The target is a GyrI-like domain-containing protein.

Target sequence: MPMSAIERKVLEKEQPILFIRRRLSFADLQRTMGECFGALYGHGQAAGLAIAGLPVARFVSTGPGLWTVDFVMPLAASAESNGEMQMGVLPSGPVAFAVHHGAYDSLSETNAAIEGWIETNGFAVGGPPWESYVTSPGETPDPADWRTEVFWPLKS

Starting minibinder: MKFKSLEEFSEEQKKKVKEIYDDFREEYQKKLEENNGGISESEERNLYSSLFAELLFLVVFPPQ

Predicted structure:
């Protein structure tokens, strides 16, 4: 199976983050990603921030020809905003949750399955979904071992 | 954790990026055809999620 069972779970605490929000075309994503995560993690290291994990992406919206995404660095504690790097949180509260297994070409199917599950179980989406890329590519060479945690906020 | 700039990509990595975008465009076109020229926000976001994850792998993880 390419994913775990989908479950409703309650996140007990907000996750402090530093993030960059960009509105971009699909063609710009490669360049923008390297720049944004490089800036975030470079700043986090230089300023001695308590970096709490691997990159996260939050999918804020789509619009005519453009996509708004948050490039997210999780933190153990709140930090100051710095230029375009904004302090914020990933929310606490109920989410639809699953773990995607393996390569990313089927990640769209995992998200579609979670969306269907939300509807079938009578829930409603409560905010933008996010993905936590919990396996380090440098430390996890076999794609079969890759894991992506997928979170869809639910309305209470 | 280390993140490559565009100048640091090898020719092999550039080829992989092209393949990733070609596959994305192909899937996007299939959705447009299936939906008679449209794509929902949900479908588009889900394709972008896969594109994001595939590109992140190349930015963070150097090729074997």
């Amino acid at each position: 199976m390419p994913m775990s069972a989908i479950e409703r779970k309650v996140l007990e605490k907000e996750q402090p983050i530093l993030f960059i929000r960009r509105r971009l075309s699909f063609a710009d994503l490669q360049r923008t990603m390297g720049e944004c995560f490089g800036a975030l993690y470079g700043h986090g290291q230089a300023a001695g921030l308590a970096i709490a994990g691997l990159p996260v992406a939050r999918f804020v919206s789509t619009g005519p020809g453009l996509w708004t995404v948050d490039f997210v660095m999780p933190l153990a504690a709140s930090a100051e905003s710095n230029g375009e790097m904004q302090m914020g949180v990933l929310p606490s509260g109920p989410v639809a949750f699953a773990v995607h297994h393996g390569a990313y070409d089927s990640l769209s199917e995992t998200n579609a399955a979670i969306e269907g599950w939300i509807e079938t179980n009578g829930f409603a989406v409560g905010g933008p979904p996010w993905e936590s890329y919990v396996t380090s590519p440098g430390e996890t060479p076999d794609p079969a071992d890759w894991r992506t945690e997928v979170f869809w906020p639910l309305k209470s | 954790m280390k993140f490559k700039s565009l100048e640091e990509f090898s020719e092999e990595q550039k080829k992989k990026v092209k393949e990733i975008y070609d596959d994305f465009r192909e899937e996007y076109q299939k959705k447009l055809e299936e939906n008679n020229g449209g794509i929902s926000e949900s479908e588009e976001r889900n394709l972008y999620s896969s594109l994001f994850a595939e590109l992140l792998f190349l930015v963070v993880f150097p090729p074997q």

Every structure and every effect on binding described here is computed rather than measured.

## Trial 1: Tyr21 and Glu41

The binder takes two mutations, Tyr21 to Thr and Glu41 to Leu. Tyr21, in helix 1, packs against target Phe26 and Ala27 and hydrogen-bonds to the Phe26 backbone and Gln30; Glu41, in helix 2, grazes target Thr62. The predicted verdict is an impaired binder, so the starting design remains the current lead. Leu41 now rests on Thr62, and Thr21 touches Phe26 and Gln30 without hydrogen bonds. Losing those bonds may be the cost, though neither mutation is tested alone.

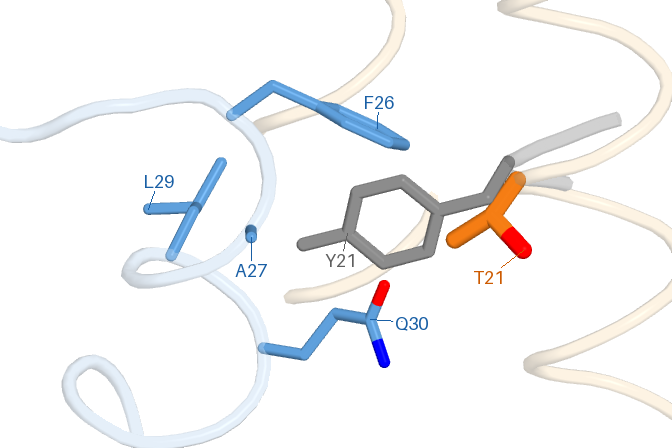
Tyr21 to Thr, with the old side chain gray, the new one orange, and target residues including Phe26 and Gln30 blue. Each close-up shows one of several predicted models, with close polar atoms joined by dashes; the discussion ignores those that don't recur across predictions.

## Trial 2: Leu47 and Ala53

Helix 2 receives Leu47 to Ser and Ala53 to Phe. Leu47 brushes target Ser108, while Ala53 sits against target Tyr104. After these mutations, predicted affinity is far lower. No reliable pose emerges, so crowding by the new ring is only a guess.

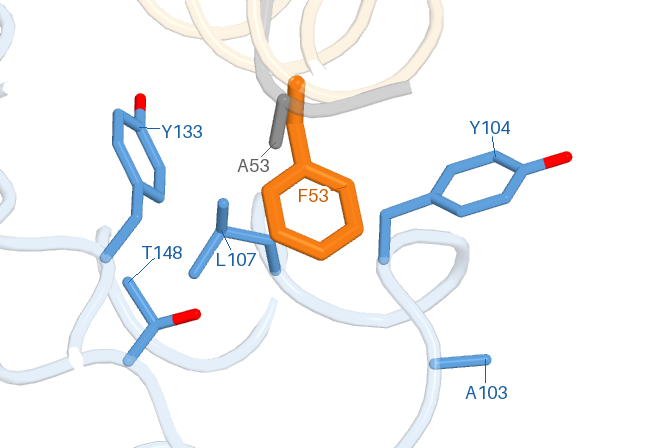
Ala53 to Phe, beside target Tyr104, Leu107 and Tyr133.

## Trial 3: Ala53 and Gln64

Ala53 to Tyr enlarges the same neighbor of target Tyr104, while Gln64 to Glu alters the binder's last residue, which has no lasting target contact. This form is predicted to grip far less tightly. Tyr53 reaches target His100, Ala103, Tyr104, Leu107 and Thr148 and hydrogen-bonds to the Gly102 backbone, but binder Asn46 loses its packing against target Asn111. Accommodating the ring may disturb the helix's fit.

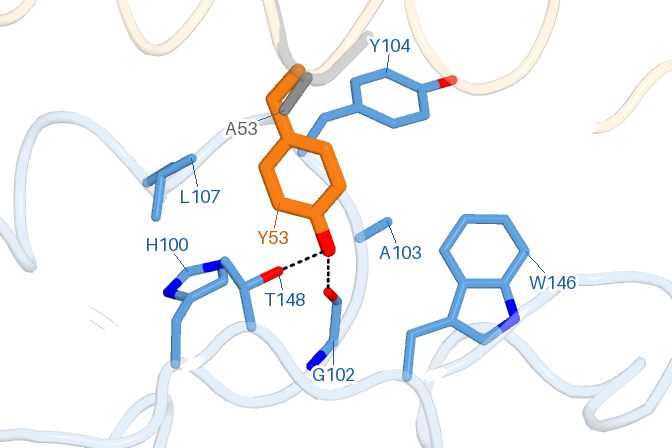
Ala53 to Tyr, among target His100, Gly102, Tyr104 and Leu107.

## Trial 4: Leu6

Leu6 to Thr changes a residue in the binder's opening loop that skims target Gln30. The computed verdict is a roughly equivalent binder, and the current lead stays. Thr6 has no lasting target contact, and binder Val17 loses touch with Gln30, suggesting that these contacts matter little here.

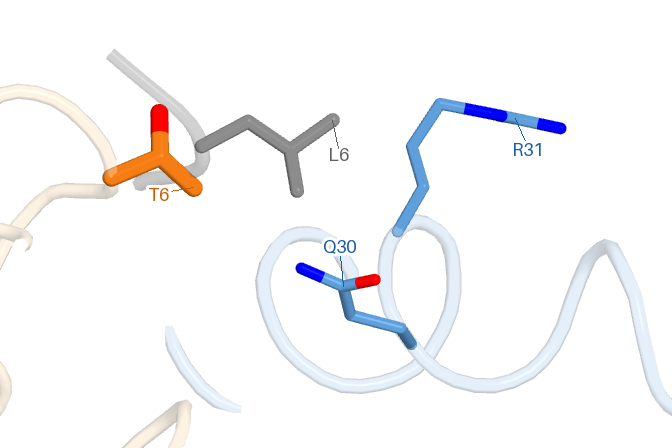
Leu6 to Thr, near target Gln30 and Arg31.

## Trial 5: Tyr21

Tyr21 to Trp enlarges the helix 1 ring that meets target Phe26, Ala27 and Gln30. After this mutation, modelled affinity is lower. Trp21 keeps the packing and a hydrogen bond to Gln30, but loses the bond to the Phe26 backbone. Threonine lacks it too, which points to a role for tyrosine's hydroxyl.

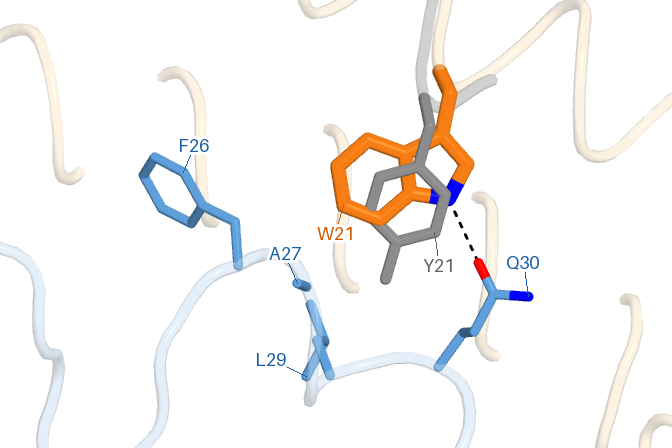
Tyr21 to Trp, beside target Phe26, Ala27 and Gln30.

## Trial 6: Tyr28 and Arg45

Tyr28 to Ile changes a helix 1 residue with no persistent target contact. Arg45 to Phe replaces a helix 2 residue that lies against target Phe59 and Trp152 and forms a salt bridge with Glu115. The variant is expected to hold the target far less tightly. Phe45 keeps both aromatic neighbors and adds target Asn111 and Pro129, but cannot pair with a negative charge. The missing salt bridge is a likely cause, although Ile28 may contribute.

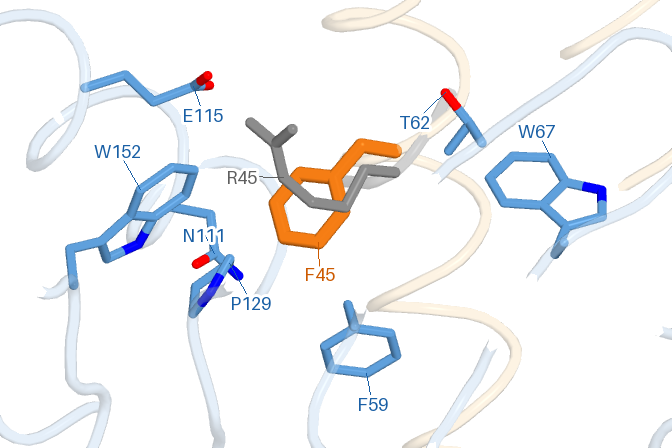
Arg45 to Phe, among target Phe59, Glu115 and Trp152.

## Trial 7: Glu44 and Tyr48

Helix 2 takes Glu44 to Arg and Tyr48 to Phe. Glu44 rests on target Thr62, and Tyr48 on target Phe26, Leu29 and Trp67. The prediction is an improved binder, and both mutations enter the current lead.

Arg44 hydrogen-bonds to Thr62 and makes a backbone hydrogen bond with Trp67. Phe48 keeps the old ring's partners and adds target Leu24, Phe59 and Val69, while binder Phe24 and Tyr28 now meet Trp67. Removing the hydroxyl may let the ring settle into this hydrophobic pocket, but either mutation could account for the gain.

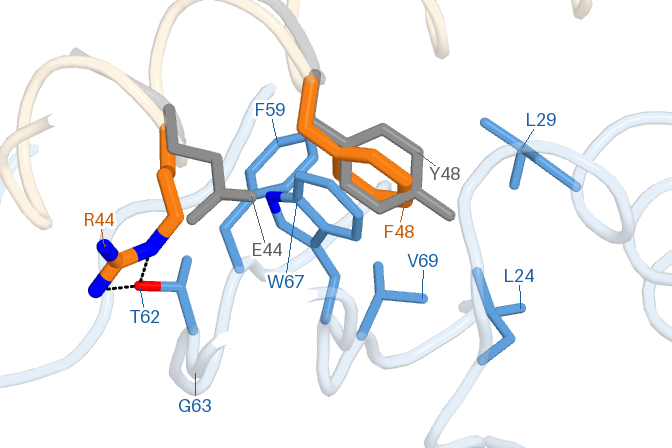
Glu44 to Arg and Tyr48 to Phe, with target Leu24, Phe59, Thr62, Trp67 and Val69.

## Trial 8: Glu54

Glu54 to Gln neutralizes a helix 2 residue that touches target Tyr104 and Asp105, hydrogen-bonding to the Asp105 backbone despite their like charges. After the mutation, predicted affinity is about the same, and Glu54 stays. Gln54 keeps both neighbors but loses the bond, perhaps cancelling the benefit of less repulsion.

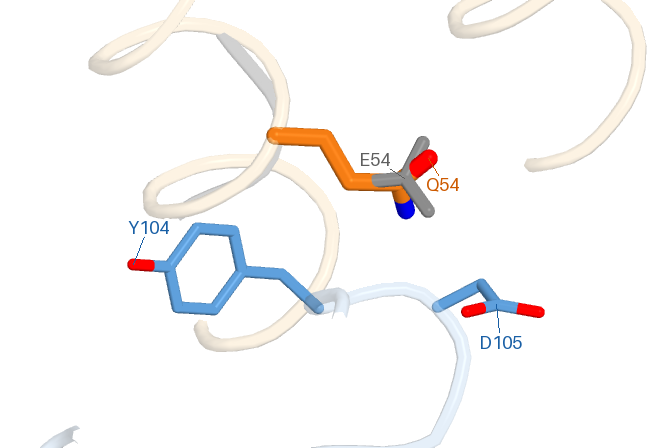
Glu54 to Gln, beside target Tyr104 and Asp105.

## Trial 9: Leu47 and Phe52

Leu47 to Trp comes with Phe52 to Asn, both in helix 2. Leu47 only grazes target Ser108, whereas Phe52 nestles among target Leu29, Met33, Phe37, Ala57, Phe59, Val69, Phe71 and Tyr133. This form's predicted grip is far weaker, and it cannot be placed reliably. Small, polar asparagine probably leaves the hydrophobic pocket unfilled, though bulky Trp47 could also interfere.

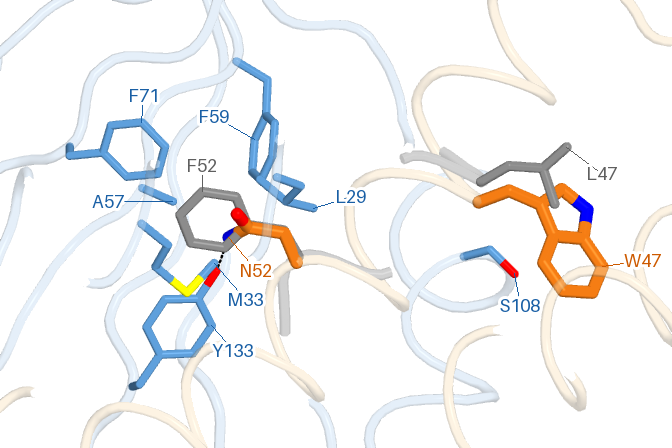
Phe52 to Asn and Leu47 to Trp, with target Met33, Phe59, Ser108 and Tyr133.

## Trial 10: Glu54

Glu54 to Pro revisits the helix position beside target Tyr104 and Asp105. The modelled verdict is an impaired binder. Pro54 touches only Tyr104, and binder Ser50 loses its hydrogen bond to that residue's backbone. Since glutamine is tolerated, the likely problem is proline's rigid ring and missing amide hydrogen, which can distort a helix.

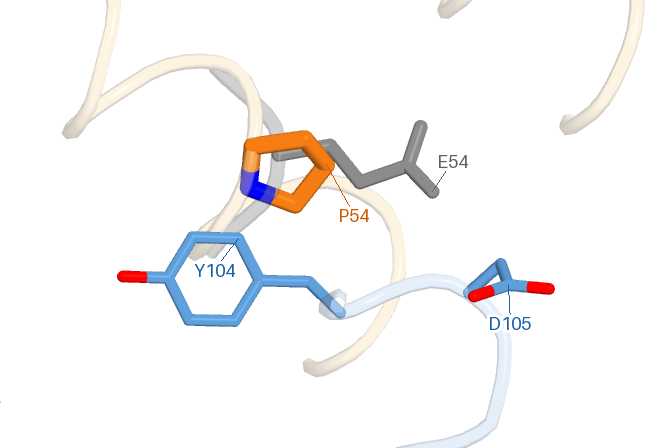
Glu54 to Pro, beside target Tyr104 and Asp105.

## Trial 11: Gln64

Gln64 to Asn shortens the binder's terminal side chain, which has no regular partner on the target. Afterward, computed affinity is essentially unchanged, and the current lead stands. Asn64 finds no partner either, which probably explains the indifference.

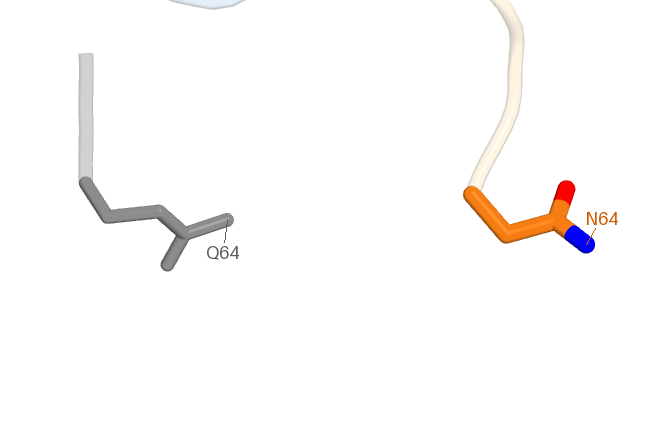
Gln64 to Asn, with the old binder laid onto the new pose and no target residue close enough to draw.

## Trial 12: Phe57

Phe57 to Arg replaces a helix 2 ring lying against target Tyr104, Pro137 and Trp146. This form is predicted to grip more tightly and becomes the current lead. Arg57 keeps the same partners; elsewhere, binder Leu6 gains target Arg31, and binder Glu54 stops packing against target Asp105. Arginine's positive charge may interact well with the aromatic rings, but the contacts alone do not explain the gain.

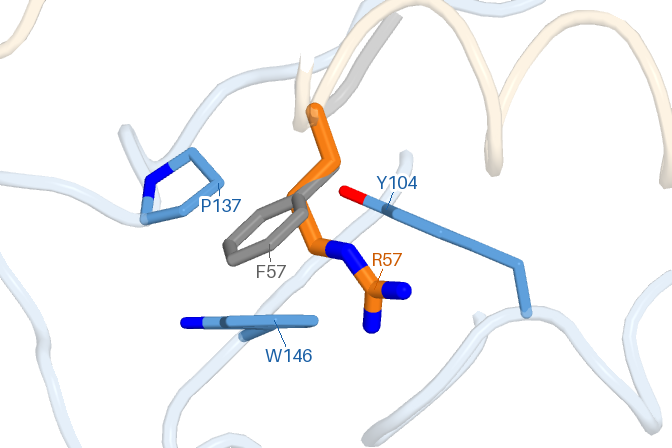
Phe57 to Arg, among target Tyr104, Pro137 and Trp146.

## Trial 13: Asn46 and Leu55

Asn46 to Asp and Leu55 to Asp add negative charges to helix 2. Asn46 touches target Ser108 and Asn111 and hydrogen-bonds to Glu115; Leu55 lies against target Leu29, Gln30 and Met33. The prediction is a greatly impaired binder with no dependable pose. Asp46 may repel Glu115, and Asp55 may bury a charge against hydrophobic residues; either could suffice.

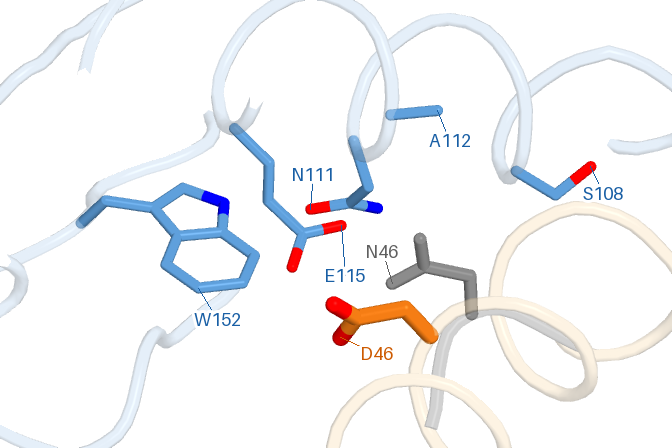
Asn46 to Asp, with the variant laid onto the earlier design's pose near target Ser108, Asn111 and Glu115.

## Trial 14: Leu6 and Phe9

The opening loop takes Leu6 to Ser and Phe9 to Leu. In the current lead, both old residues rest on target Gln30, and Leu6 also meets Arg31. After these mutations, predicted affinity is lower. Both smaller side chains merely brush the target, suggesting lost packing. Threonine is tolerated at position 6 in the starting design, so the change at 9 may matter more, but this is not isolated.

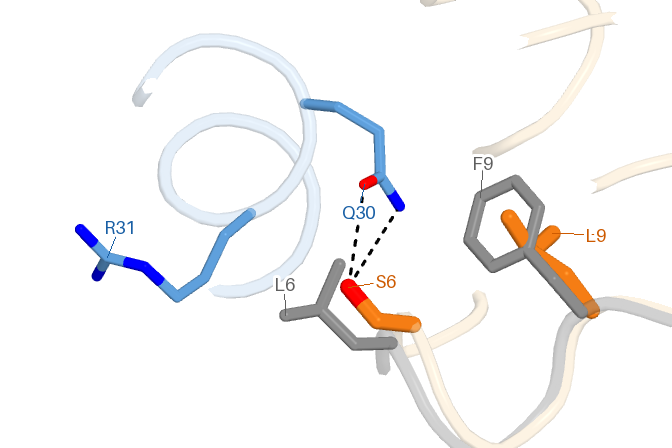
Leu6 to Ser and Phe9 to Leu, near target Gln30 and Arg31.

## Trial 15: Leu32

Leu32 to Ala trims a helix 1 residue with no sustained target contact. This form is modelled to grip less tightly. Ala32 also stays clear, yet binder Leu6 loses its packing against target Arg31, as does binder Phe9 against target Gln30. The effect seems indirect: Leu32 may support the binder's own fold.

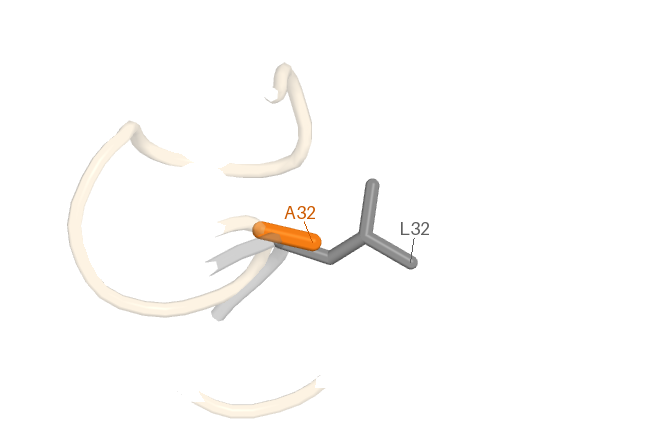
Leu32 to Ala, with no target residue close enough to draw.

## Trial 16: Phe9 and Ala53

Phe9 to Met accompanies Ala53 to Tyr. Phe9 contacts target Gln30, and Ala53 sits against target Tyr104 and Tyr133. The computed verdict is a much poorer binder. Met9 only skims Gln30, while Tyr53 meets target Tyr104 and Leu107 and hydrogen-bonds to Glu131. The pose shifts, and binder Tyr21 loses its packing against target Phe26 and Ala27. Every variant with a ring at 53 fares badly, suggesting limited room, although each carries a second mutation.

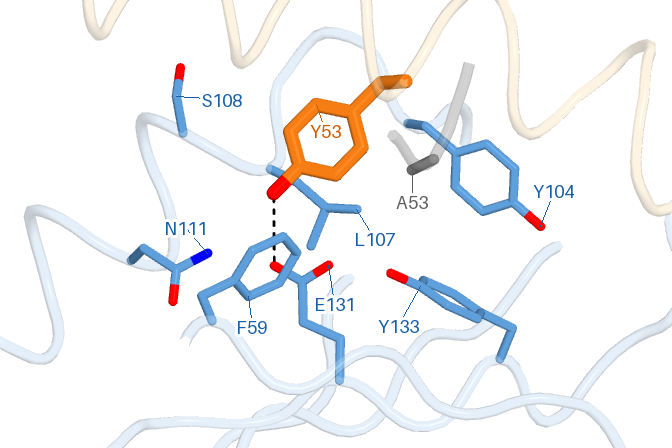
Ala53 to Tyr, among target Tyr104, Leu107, Glu131 and Tyr133.

## The final design

The best design carries Glu44 to Arg, Tyr48 to Phe and Phe57 to Arg. It is predicted to bind far better than the start, with a confidently modelled interface.

Final sequence: MKFKSLEEFSEEQKKKVKEIYDDFREEYQKKLEENNGGISESERRNLFSSLFAELLRLVVFPPQ

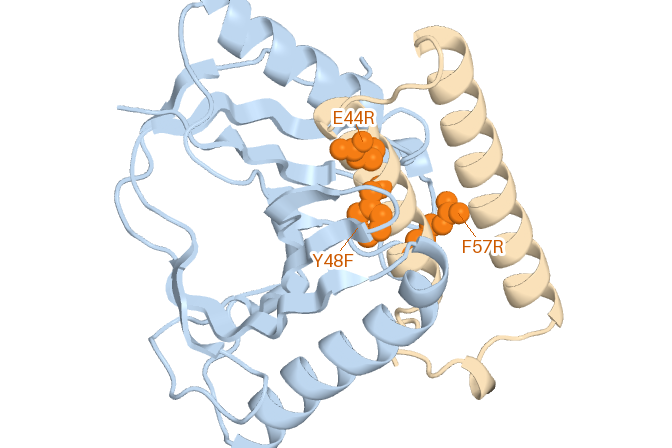
The final complex, with the target pale blue, the binder pale orange and the changed side chains as orange spheres.

## What this target wants

The predictions favor a hydrophobic face on binder helix 2, where Phe48, Phe52, Leu55 and Leu56 cover the surface around target Leu29, Met33, Phe37 and Phe59. Polar residues border it: binder Arg44 bonds to target Thr62, binder Arg45 and Asn46 engage target Glu115, and arginine outperforms phenylalanine at 57, beside target Tyr104 and Trp146. Elsewhere on the binder, they favor tyrosine at 21, leucine at 32, and keeping Leu6 and Phe9 together against target Gln30.

They argue against proline at binder position 54 and, on the less certain evidence of paired mutations, against rings in place of the small Ala53, a small polar residue at 52, negative charges at 46 and 55, and losing the positive charge at 45.